User: The target is a GerMN domain-containing protein from a Syntrophomonadaceae bacterium.

Target sequence: MSVLLSTGPIENAAANASTSTSVKVLNNNITGEINADIFVYSLNGEKAQIAGSSFVVPAMSSQYDVFEIIDILQYAVEIILSDASNVLVSVWGKDADANLVAAHRFVNNELSKQDQAARQNNLASGSVRNAAGPKKKASRRRSR

Starting binder: DFDLDLDPDKGRISLQLKKGVTLAEVADDIKEILEENGYTVEIVDDSLYITDKKGHPYYLPAQ

Predicted structure:
Amino acid sequence: MSVLLSTGPIENAAANASTSTSVKVLNNNITGEINADIFVYSLNGEKAQIAGSSFVVPAMSSQYDVFEIIDILQYAVEIILSDASNVLVSVWGKDADANLVAAHRFVNNELSKQDQAARQNNLASGSVRNAAGPKKKASRRRSR
Amino acid sequence: DFDLDLDPDKGRISLQLKKGVTLAEVADDIKEILEENGYTVEIVDDSLYITDKKGHPYYLPAQ
Repeated sequence: MSVLLSTGPIENAAANASTSTSVKVLNNNITGEINADIFVYSLNGEKAQIAGSSFVVPAMSSQYDVFEIIDILQYAVEIILSDASNVLVSVWGKDADANLVAAHRFVNNELSKQDQAARQNNLASGSVRNAAGPKKKASRRRSR
Repeated sequence: DFDLDLDPDKGRISLQLKKGVTLAEVADDIKEILEENGYTVEIVDDSLYITDKKGHPYYLPAQ
């Protein structure tokens, strides 16, 4: 069952503001992979996406990503897990000197949760329409 | 206008937008890069629905 996790709004207008935020995902299932979709928003009056990530976490493994939030005064992090069973998520912040910002740490039980069944149905529909083309291996890192 | 990082060995797609840039403004460019790298991509309401060769789904929303 798909689950939406959220930090809610995070205050960052401070002398020790975080310049990066990261999301750690640990898949404690013995079998079966899960997918995590991560969304980072600026909250300067409007909810505006500034970064994101989508990745697979194999059984008994972990994955993470890191996002820049330089000069962002308020932000939020949302995560969609394809299955939350035996999966743990944490969110972290680091300032410009790479120190952890304690106020910006969220462990799994501090994240709000909503069940999100529609995510998988929408993806299956999109995949059917796009399955025909040849596929190429991705190289690391692209810019415009 | 954006940094797109593709790590197929880890099954990860990462996106960082430059200040003031929306996903909608760059969605077609991102789709082109992904398709050149073997992903199947559909844009629906400026969100990207992505599938790799192994059938793993990825999602980059325009929220």

Expert: Every structure and outcome here is a computed view of the interface, and none is a laboratory measurement.

User: In the first round, does P61D give the target a stronger partner than the starting binder?

Expert: No, a weaker one is predicted. The binder's loop residue Pro61 rests against target Phe39 and Gln49. Asp61 keeps Phe39 and hydrogen-bonds to target Tyr41 and Gln49, but the binder shifts, and its Lys10 and Arg12 lose contacts with target Gln63 and Tyr64. Those losses may outweigh the gains. The starting binder remains the parent.

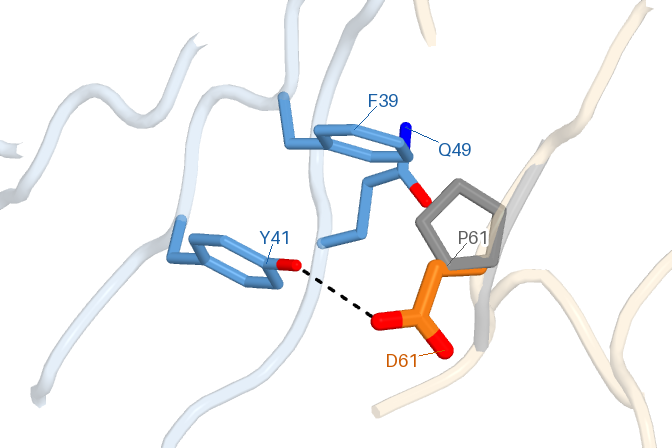
P61D beside target Phe39, Tyr41 and Gln49, with the old binder overlaid on the new pose, the old side chain gray, the new one orange and target residues blue. Only one of the repeated predictions is pictured each time, with dashes for its possible hydrogen bonds; a bond that most other predictions lack is treated as absent in the text.

User: Tell me whether L4E with G38W leaves binding better or worse.

Expert: Far worse in the prediction, with no reliable placement of the binder. Its Leu4, in the first strand, only grazes target Arg141, and its loop residue Gly38 makes no lasting contact. Lost contacts therefore explain little, though either edit might disturb the binder's fold.

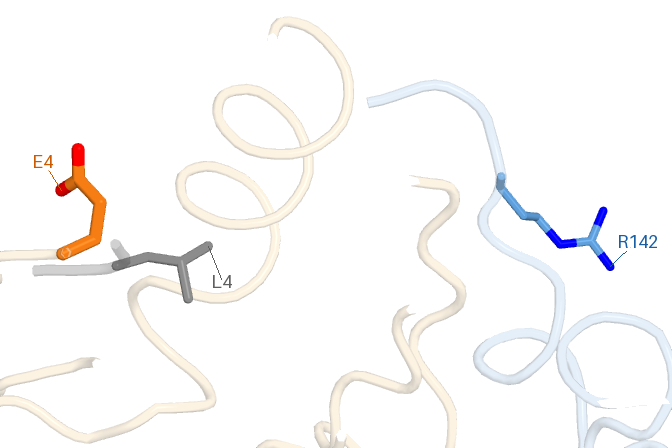
L4E with target Arg142.

User: Is the D5W and I13D variant better, worse or the same?

Expert: Much worse, as modelled, and it docks differently. Binder Asp5 only brushes target Arg140, whereas Trp5 lies against target Lys135, Lys136 and Lys137. In the binder's second strand, Asp13 keeps the backbone hydrogen bonds that Ile13 makes to target Ser53 and Ser54. Aspartate generally suits strands poorly, but either edit could be responsible.

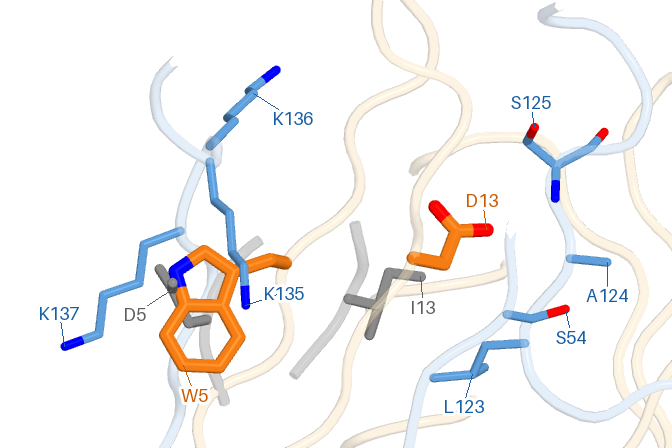
I13D and D5W with target residues including Ser54 and Lys135 to Lys137.

User: Does Q63A make the binder bind better?

Expert: No, predicted binding stays about the same. The binder's Gln63, its last residue, leans on target Tyr41. Alanine only skims target Tyr41 and Gln49, and the pose shifts, so the glutamine side chain seems dispensable.

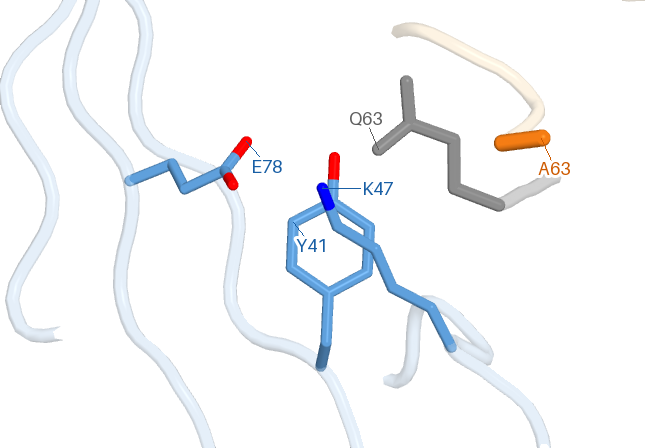
Q63A with target Tyr41, Lys47 and Glu78.

User: Would Q63L give the target a stronger partner?

Expert: No, an equivalent one is expected. Binder Leu63 trades the packing on target Tyr41 for glancing contacts there and with target Lys47, Gln49 and Ser127. The pose moves, and binder Ser14 loses its hydrogen bond to target Ser53. Leucine apparently finds no pocket to fill, and the parent stays.

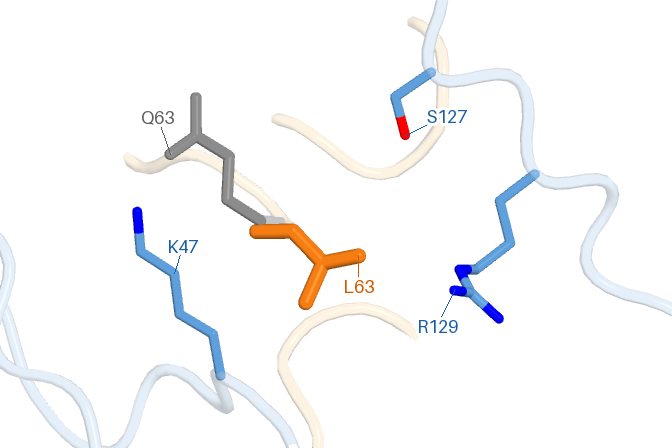
Q63L with target Lys47, Ser127 and Arg129, the old binder overlaid on the new pose.

User: Do I13N and I33Q leave binding better or worse?

Expert: Far worse by prediction, and no dependable pose emerges. In the parent, binder Ile13 pairs with the target strand at Ser54, while Ile33, in the binder's helix, lies against target Arg142. Both edits replace a hydrophobic side chain with an amide, which could loosen the binder's core.

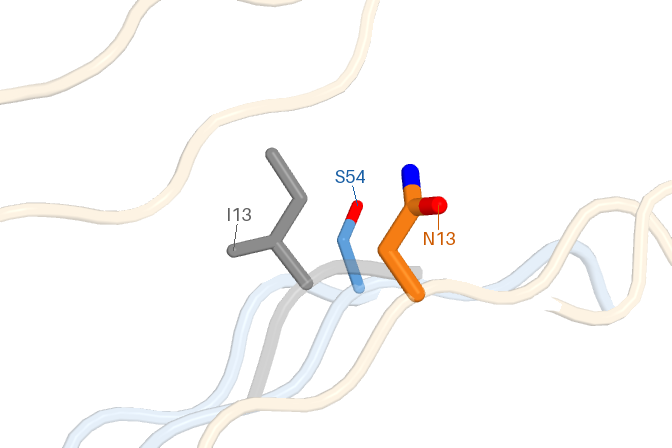
I13N with target Ser54.

User: How does D3R with I13H compare: better, worse or the same?

Expert: Much worse in the model, which cannot settle on a pose. Binder Asp3 forms a salt bridge with target Arg141, and arginine would bring like charges together there. Histidine also replaces the strand-favoring Ile13. Every edit at binder position 13 so far has a companion, so its own cost remains uncertain.

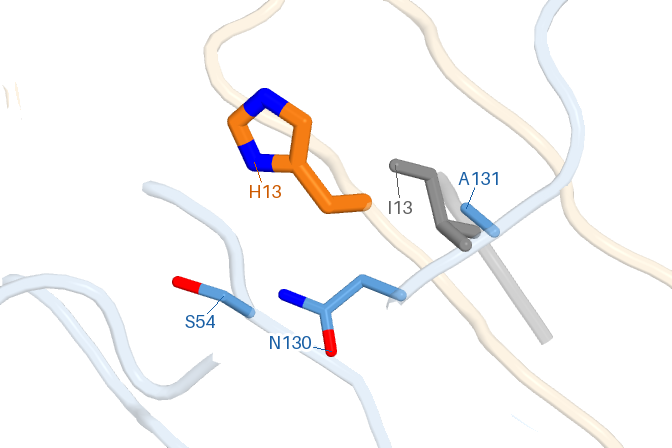
I13H with target Ser54, Asn130 and Ala131.

User: Do G38D and P57A improve binding?

Expert: No, computed binding is about level. Binder position 38 stays clear of the target either way. In the binder's fifth strand, Ala57 grazes target Asn35 and Ser54 much as Pro57 does, and also brushes target Gln120. The pose shifts and binder Gln63 leaves target Tyr41, with little apparent effect. Neither edit is kept.

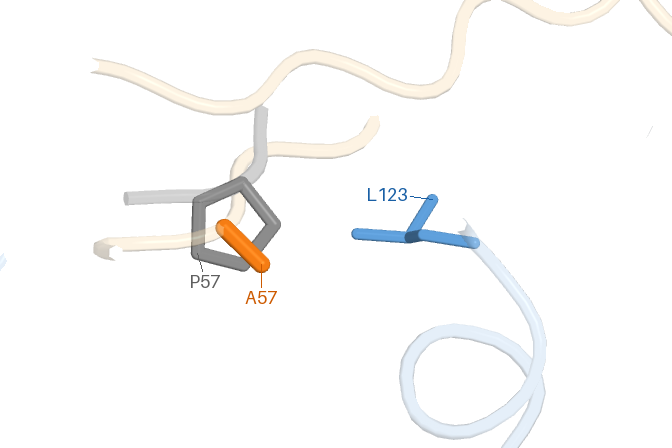
P57A with target Leu123.

User: Do E42Q and P61Y give the target a stronger partner?

Expert: Yes, a stronger one is predicted. Binder Glu42, in the third strand, has no stable contact, but Gln42 meets target Leu123. Binder Tyr61 keeps target Phe39 and exchanges Gln49 for Arg119, both plausible neighbors for an aromatic ring. As the pose shifts, binder Asp3 gains a salt bridge to target Arg142, though binder Tyr59 leaves Phe39. The edits' contributions cannot be separated, and both enter the new parent.

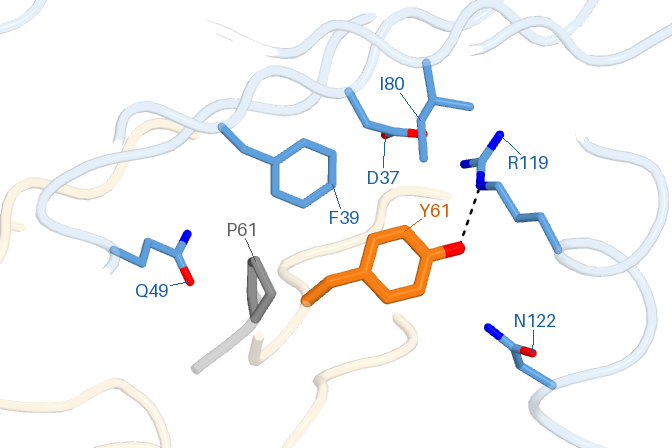
P61Y with target residues including Phe39, Gln49 and Arg119.

User: Tell me whether L4D with E25Q binds better or worse than this parent.

Expert: Far worse, as computed, with no trustworthy pose. Binder Leu4 only skims target Arg140 to Arg142, and Glu25, in the binder's helix, has no persistent contact. Both variants with an acid at position 4 fare badly despite the nearby arginines. Leucine may support the fold, though neither variant isolates it.

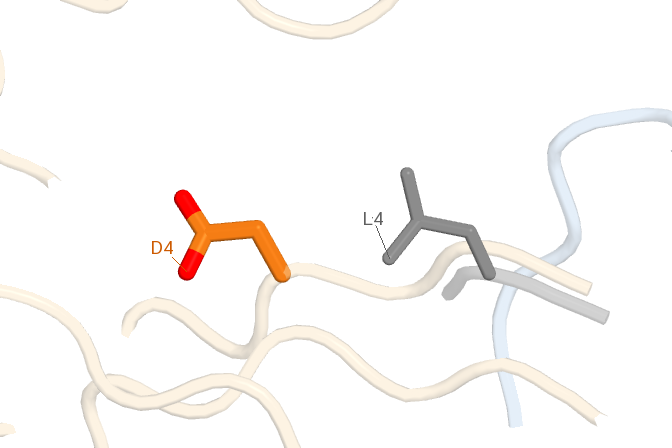
L4D, with the variant overlaid on the parent's pose and no target residue near enough to draw.

User: Is D5L with R12D better, worse or the same?

Expert: Much worse in the prediction, which finds no convincing placement. Binder Asp5 only brushes target Arg142 and Arg144. Binder Arg12, in the second strand, does more: it lies against target Phe55 and Asp65 and hydrogen-bonds to the backbone of target Tyr64. Aspartate lacks that reach and could repel Asp65, although D5L may contribute.

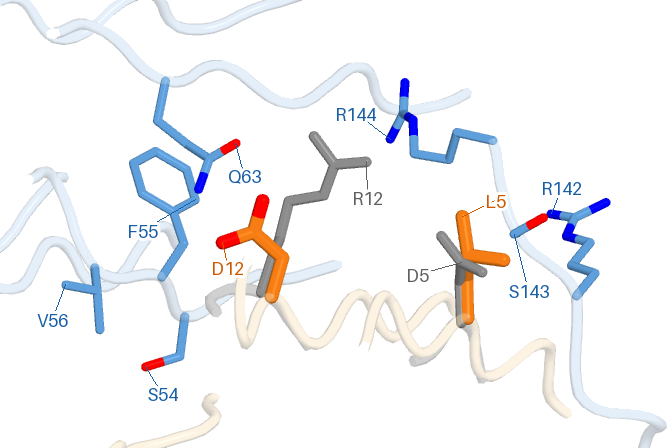
R12D and D5L with target residues including Phe55 and Arg142 to Arg144, the variant overlaid on the parent's pose.

User: Does R12E alone make it bind better?

Expert: No, predicted binding is far worse, again without a reliable pose. Changing binder Arg12 is thus enough by itself. Glutamate is longer than aspartate, but it cannot donate the hydrogen bond to target Tyr64 and still puts negative charge near target Asp65. That chemistry plausibly accounts for both acidic variants.

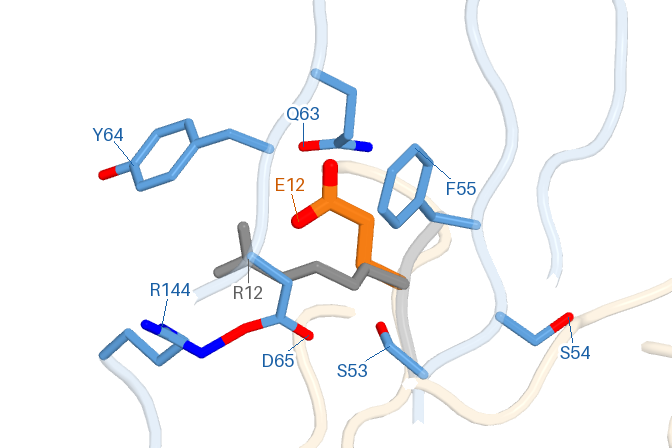
R12E with target residues including Phe55, Tyr64 and Asp65, the variant overlaid on the parent's pose.

User: Would P8K with P57V give the target a stronger partner?

Expert: No, a comparable one in the model. Binder loop position 8 stays off the target, and Val57 keeps Pro57's backbone hydrogen bond to target Asn35, which needs no particular side chain. Binder Lys10 gains contact with target Gln63 and binder Tyr61 bonds to target Gln49, while binder Asp3 loses target Arg142. The parent is unchanged.

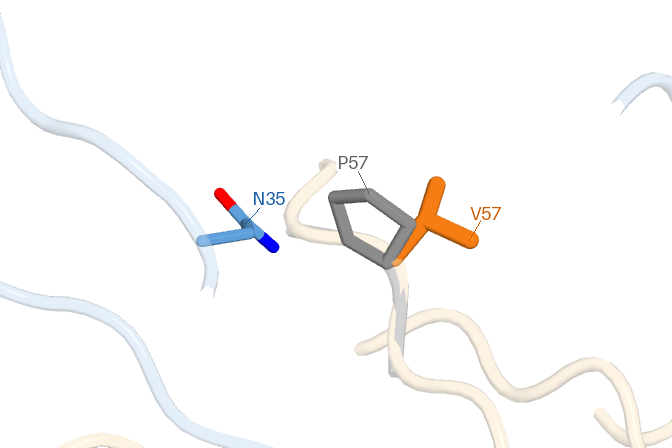
P57V with target Asn35.

User: Does Y58N leave binding better or worse?

Expert: Worse, by prediction. Tyr58, in the binder's fifth strand, spreads across target Ser54, Phe55 and Val56, whereas asparagine only grazes target Asp37 and Ser54. The pose shifts, separating binder Asp3 from target Arg142 and binder Lys10 from target Gln63. The broad ring probably helps seat the binder on this strand.

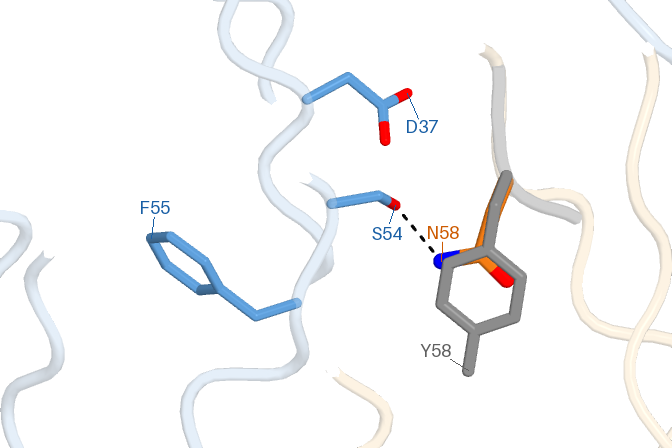
Y58N with target Asp37, Ser54 and Phe55, the old binder overlaid on the new pose.

User: Is the D29H and Y58I variant better, worse or the same?

Expert: Far worse, as modelled. In the binder's helix, His29 brushes target Lys135 and Lys136, where Asp29 offers a complementary charge, albeit with slight contact. Binder Ile58 gives up the ring's packing and only skims target Ser54. The pose moves, and binder Gly11 loses its backbone pairing with target Val56. Hydrophobicity alone may not replace the tyrosine, but D29H could share the blame.

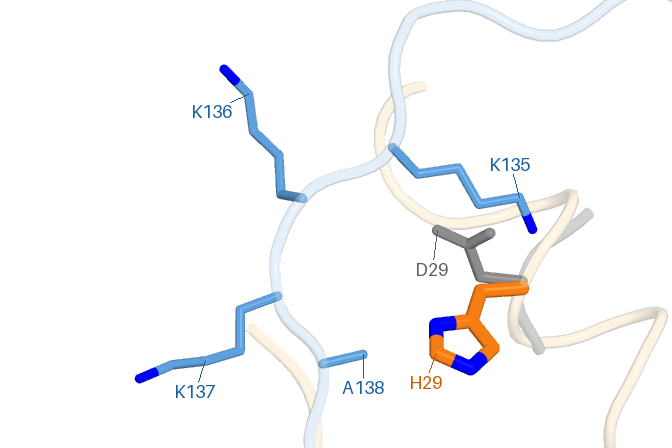
D29H with target Lys135, Lys136, Lys137 and Ala138.

User: Does L15Y make the binder bind better?

Expert: Yes, predicted binding goes up. Leu15, in the binder's second strand, contributes only backbone pairing with target Gly52. Tyrosine preserves that, packs against target Ala51 and Gly52, and hydrogen-bonds to target Gln49. Those small residues likely leave room for the ring. Binder Tyr61 and Gln63 also gain backbone bonds to Gln49, while binder Ile13 loses its bond to target Ser53. L15Y joins the parent.

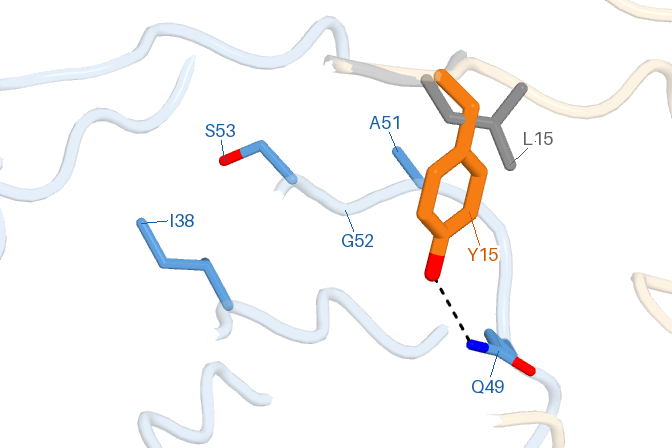
L15Y with target residues including Gln49, Ala51 and Gly52.

User: Do F2L and E32S give the target a stronger partner?

Expert: No, a far weaker one is predicted, with no settled pose. Binder Phe2, in the first strand, rests on target Ala138, and Glu32, in the helix, rests on target Lys135. Both side chains shrink, and serine removes a charge suited to that lysine-rich stretch. Either loss could matter.

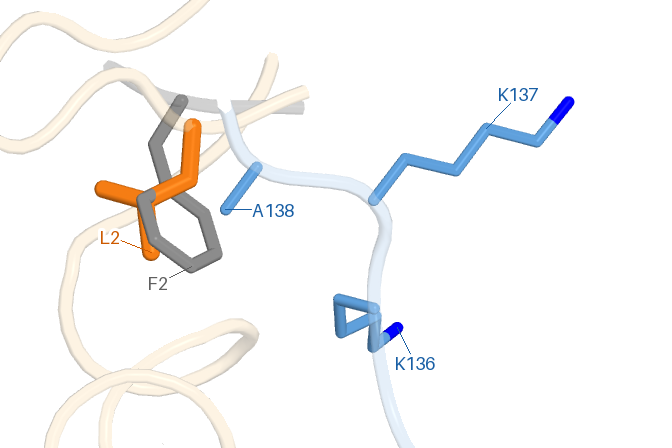
F2L with target Lys136, Lys137 and Ala138, the variant overlaid on the parent's pose.

User: Tell me whether E25D with Y61R leaves binding better or worse.

Expert: Better, in the prediction. Binder Glu25 only grazes target Lys136, and Asp25 makes no lasting contact. Binder Arg61 gives up target Arg119, keeps the Phe39 packing and the backbone bond to Gln49, and adds a hydrogen bond to target Tyr41 and a salt bridge to target Glu78. Binder Ile13 and Ser14 also regain bonds to target Ser53. Glu78 could explain why arginine suits a position where aspartate fares worse, although E25D's share is unresolved. Both edits are kept.

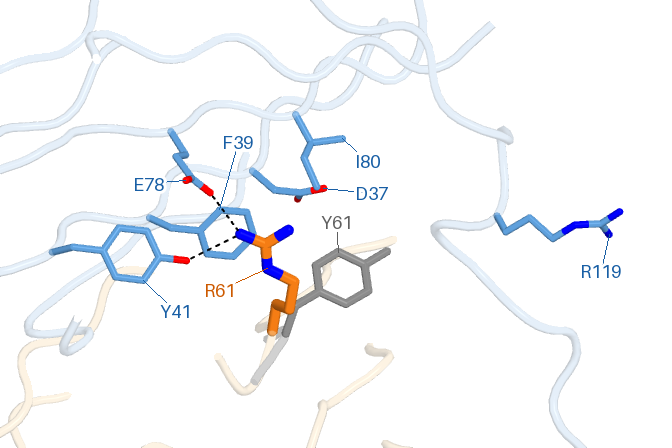
Y61R with target residues including Phe39, Tyr41 and Glu78.

User: Which design is best overall?

Expert: The one carrying L15Y, E25D, E42Q and P61R. It is predicted to bind far better than the starting binder, with a confidently modelled interface.

Final binder: DFDLDLDPDKGRISYQLKKGVTLADVADDIKEILEENGYTVQIVDDSLYITDKKGHPYYLRAQ

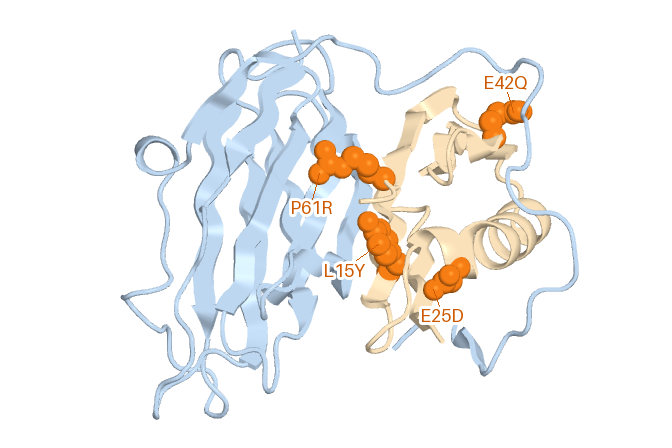
The whole final complex, with the target pale blue, the binder pale orange and side chains that differ from the start as orange spheres.

User: What does this target want from a binder?

Expert: The predictions favor a strand, binder residues 11 to 17, paired backbone to backbone with target Ile50 to Val56. Along it, they favor arginine at 12 beside target Phe55, Tyr64 and Asp65, and tyrosine at 15 over target Ala51 and Gly52. Binder position 58 appears to need an aromatic ring against target Ser54 to Val56. Position 61 does best with arginine, which can lie on target Phe39 and reach Tyr41 and Glu78. Binder Asp3 and Asp28 complement target Arg141 and Arg129, while binder positions 8, 57 and 63 look tolerant.

The predictions argue against acids at binder positions 12 and 61 and against losing the ring at 58. Less certainly, since those edits come in pairs, they discourage polar replacements for binder Leu4 and Ile13, whose side chains may support the fold that presents the pairing strand.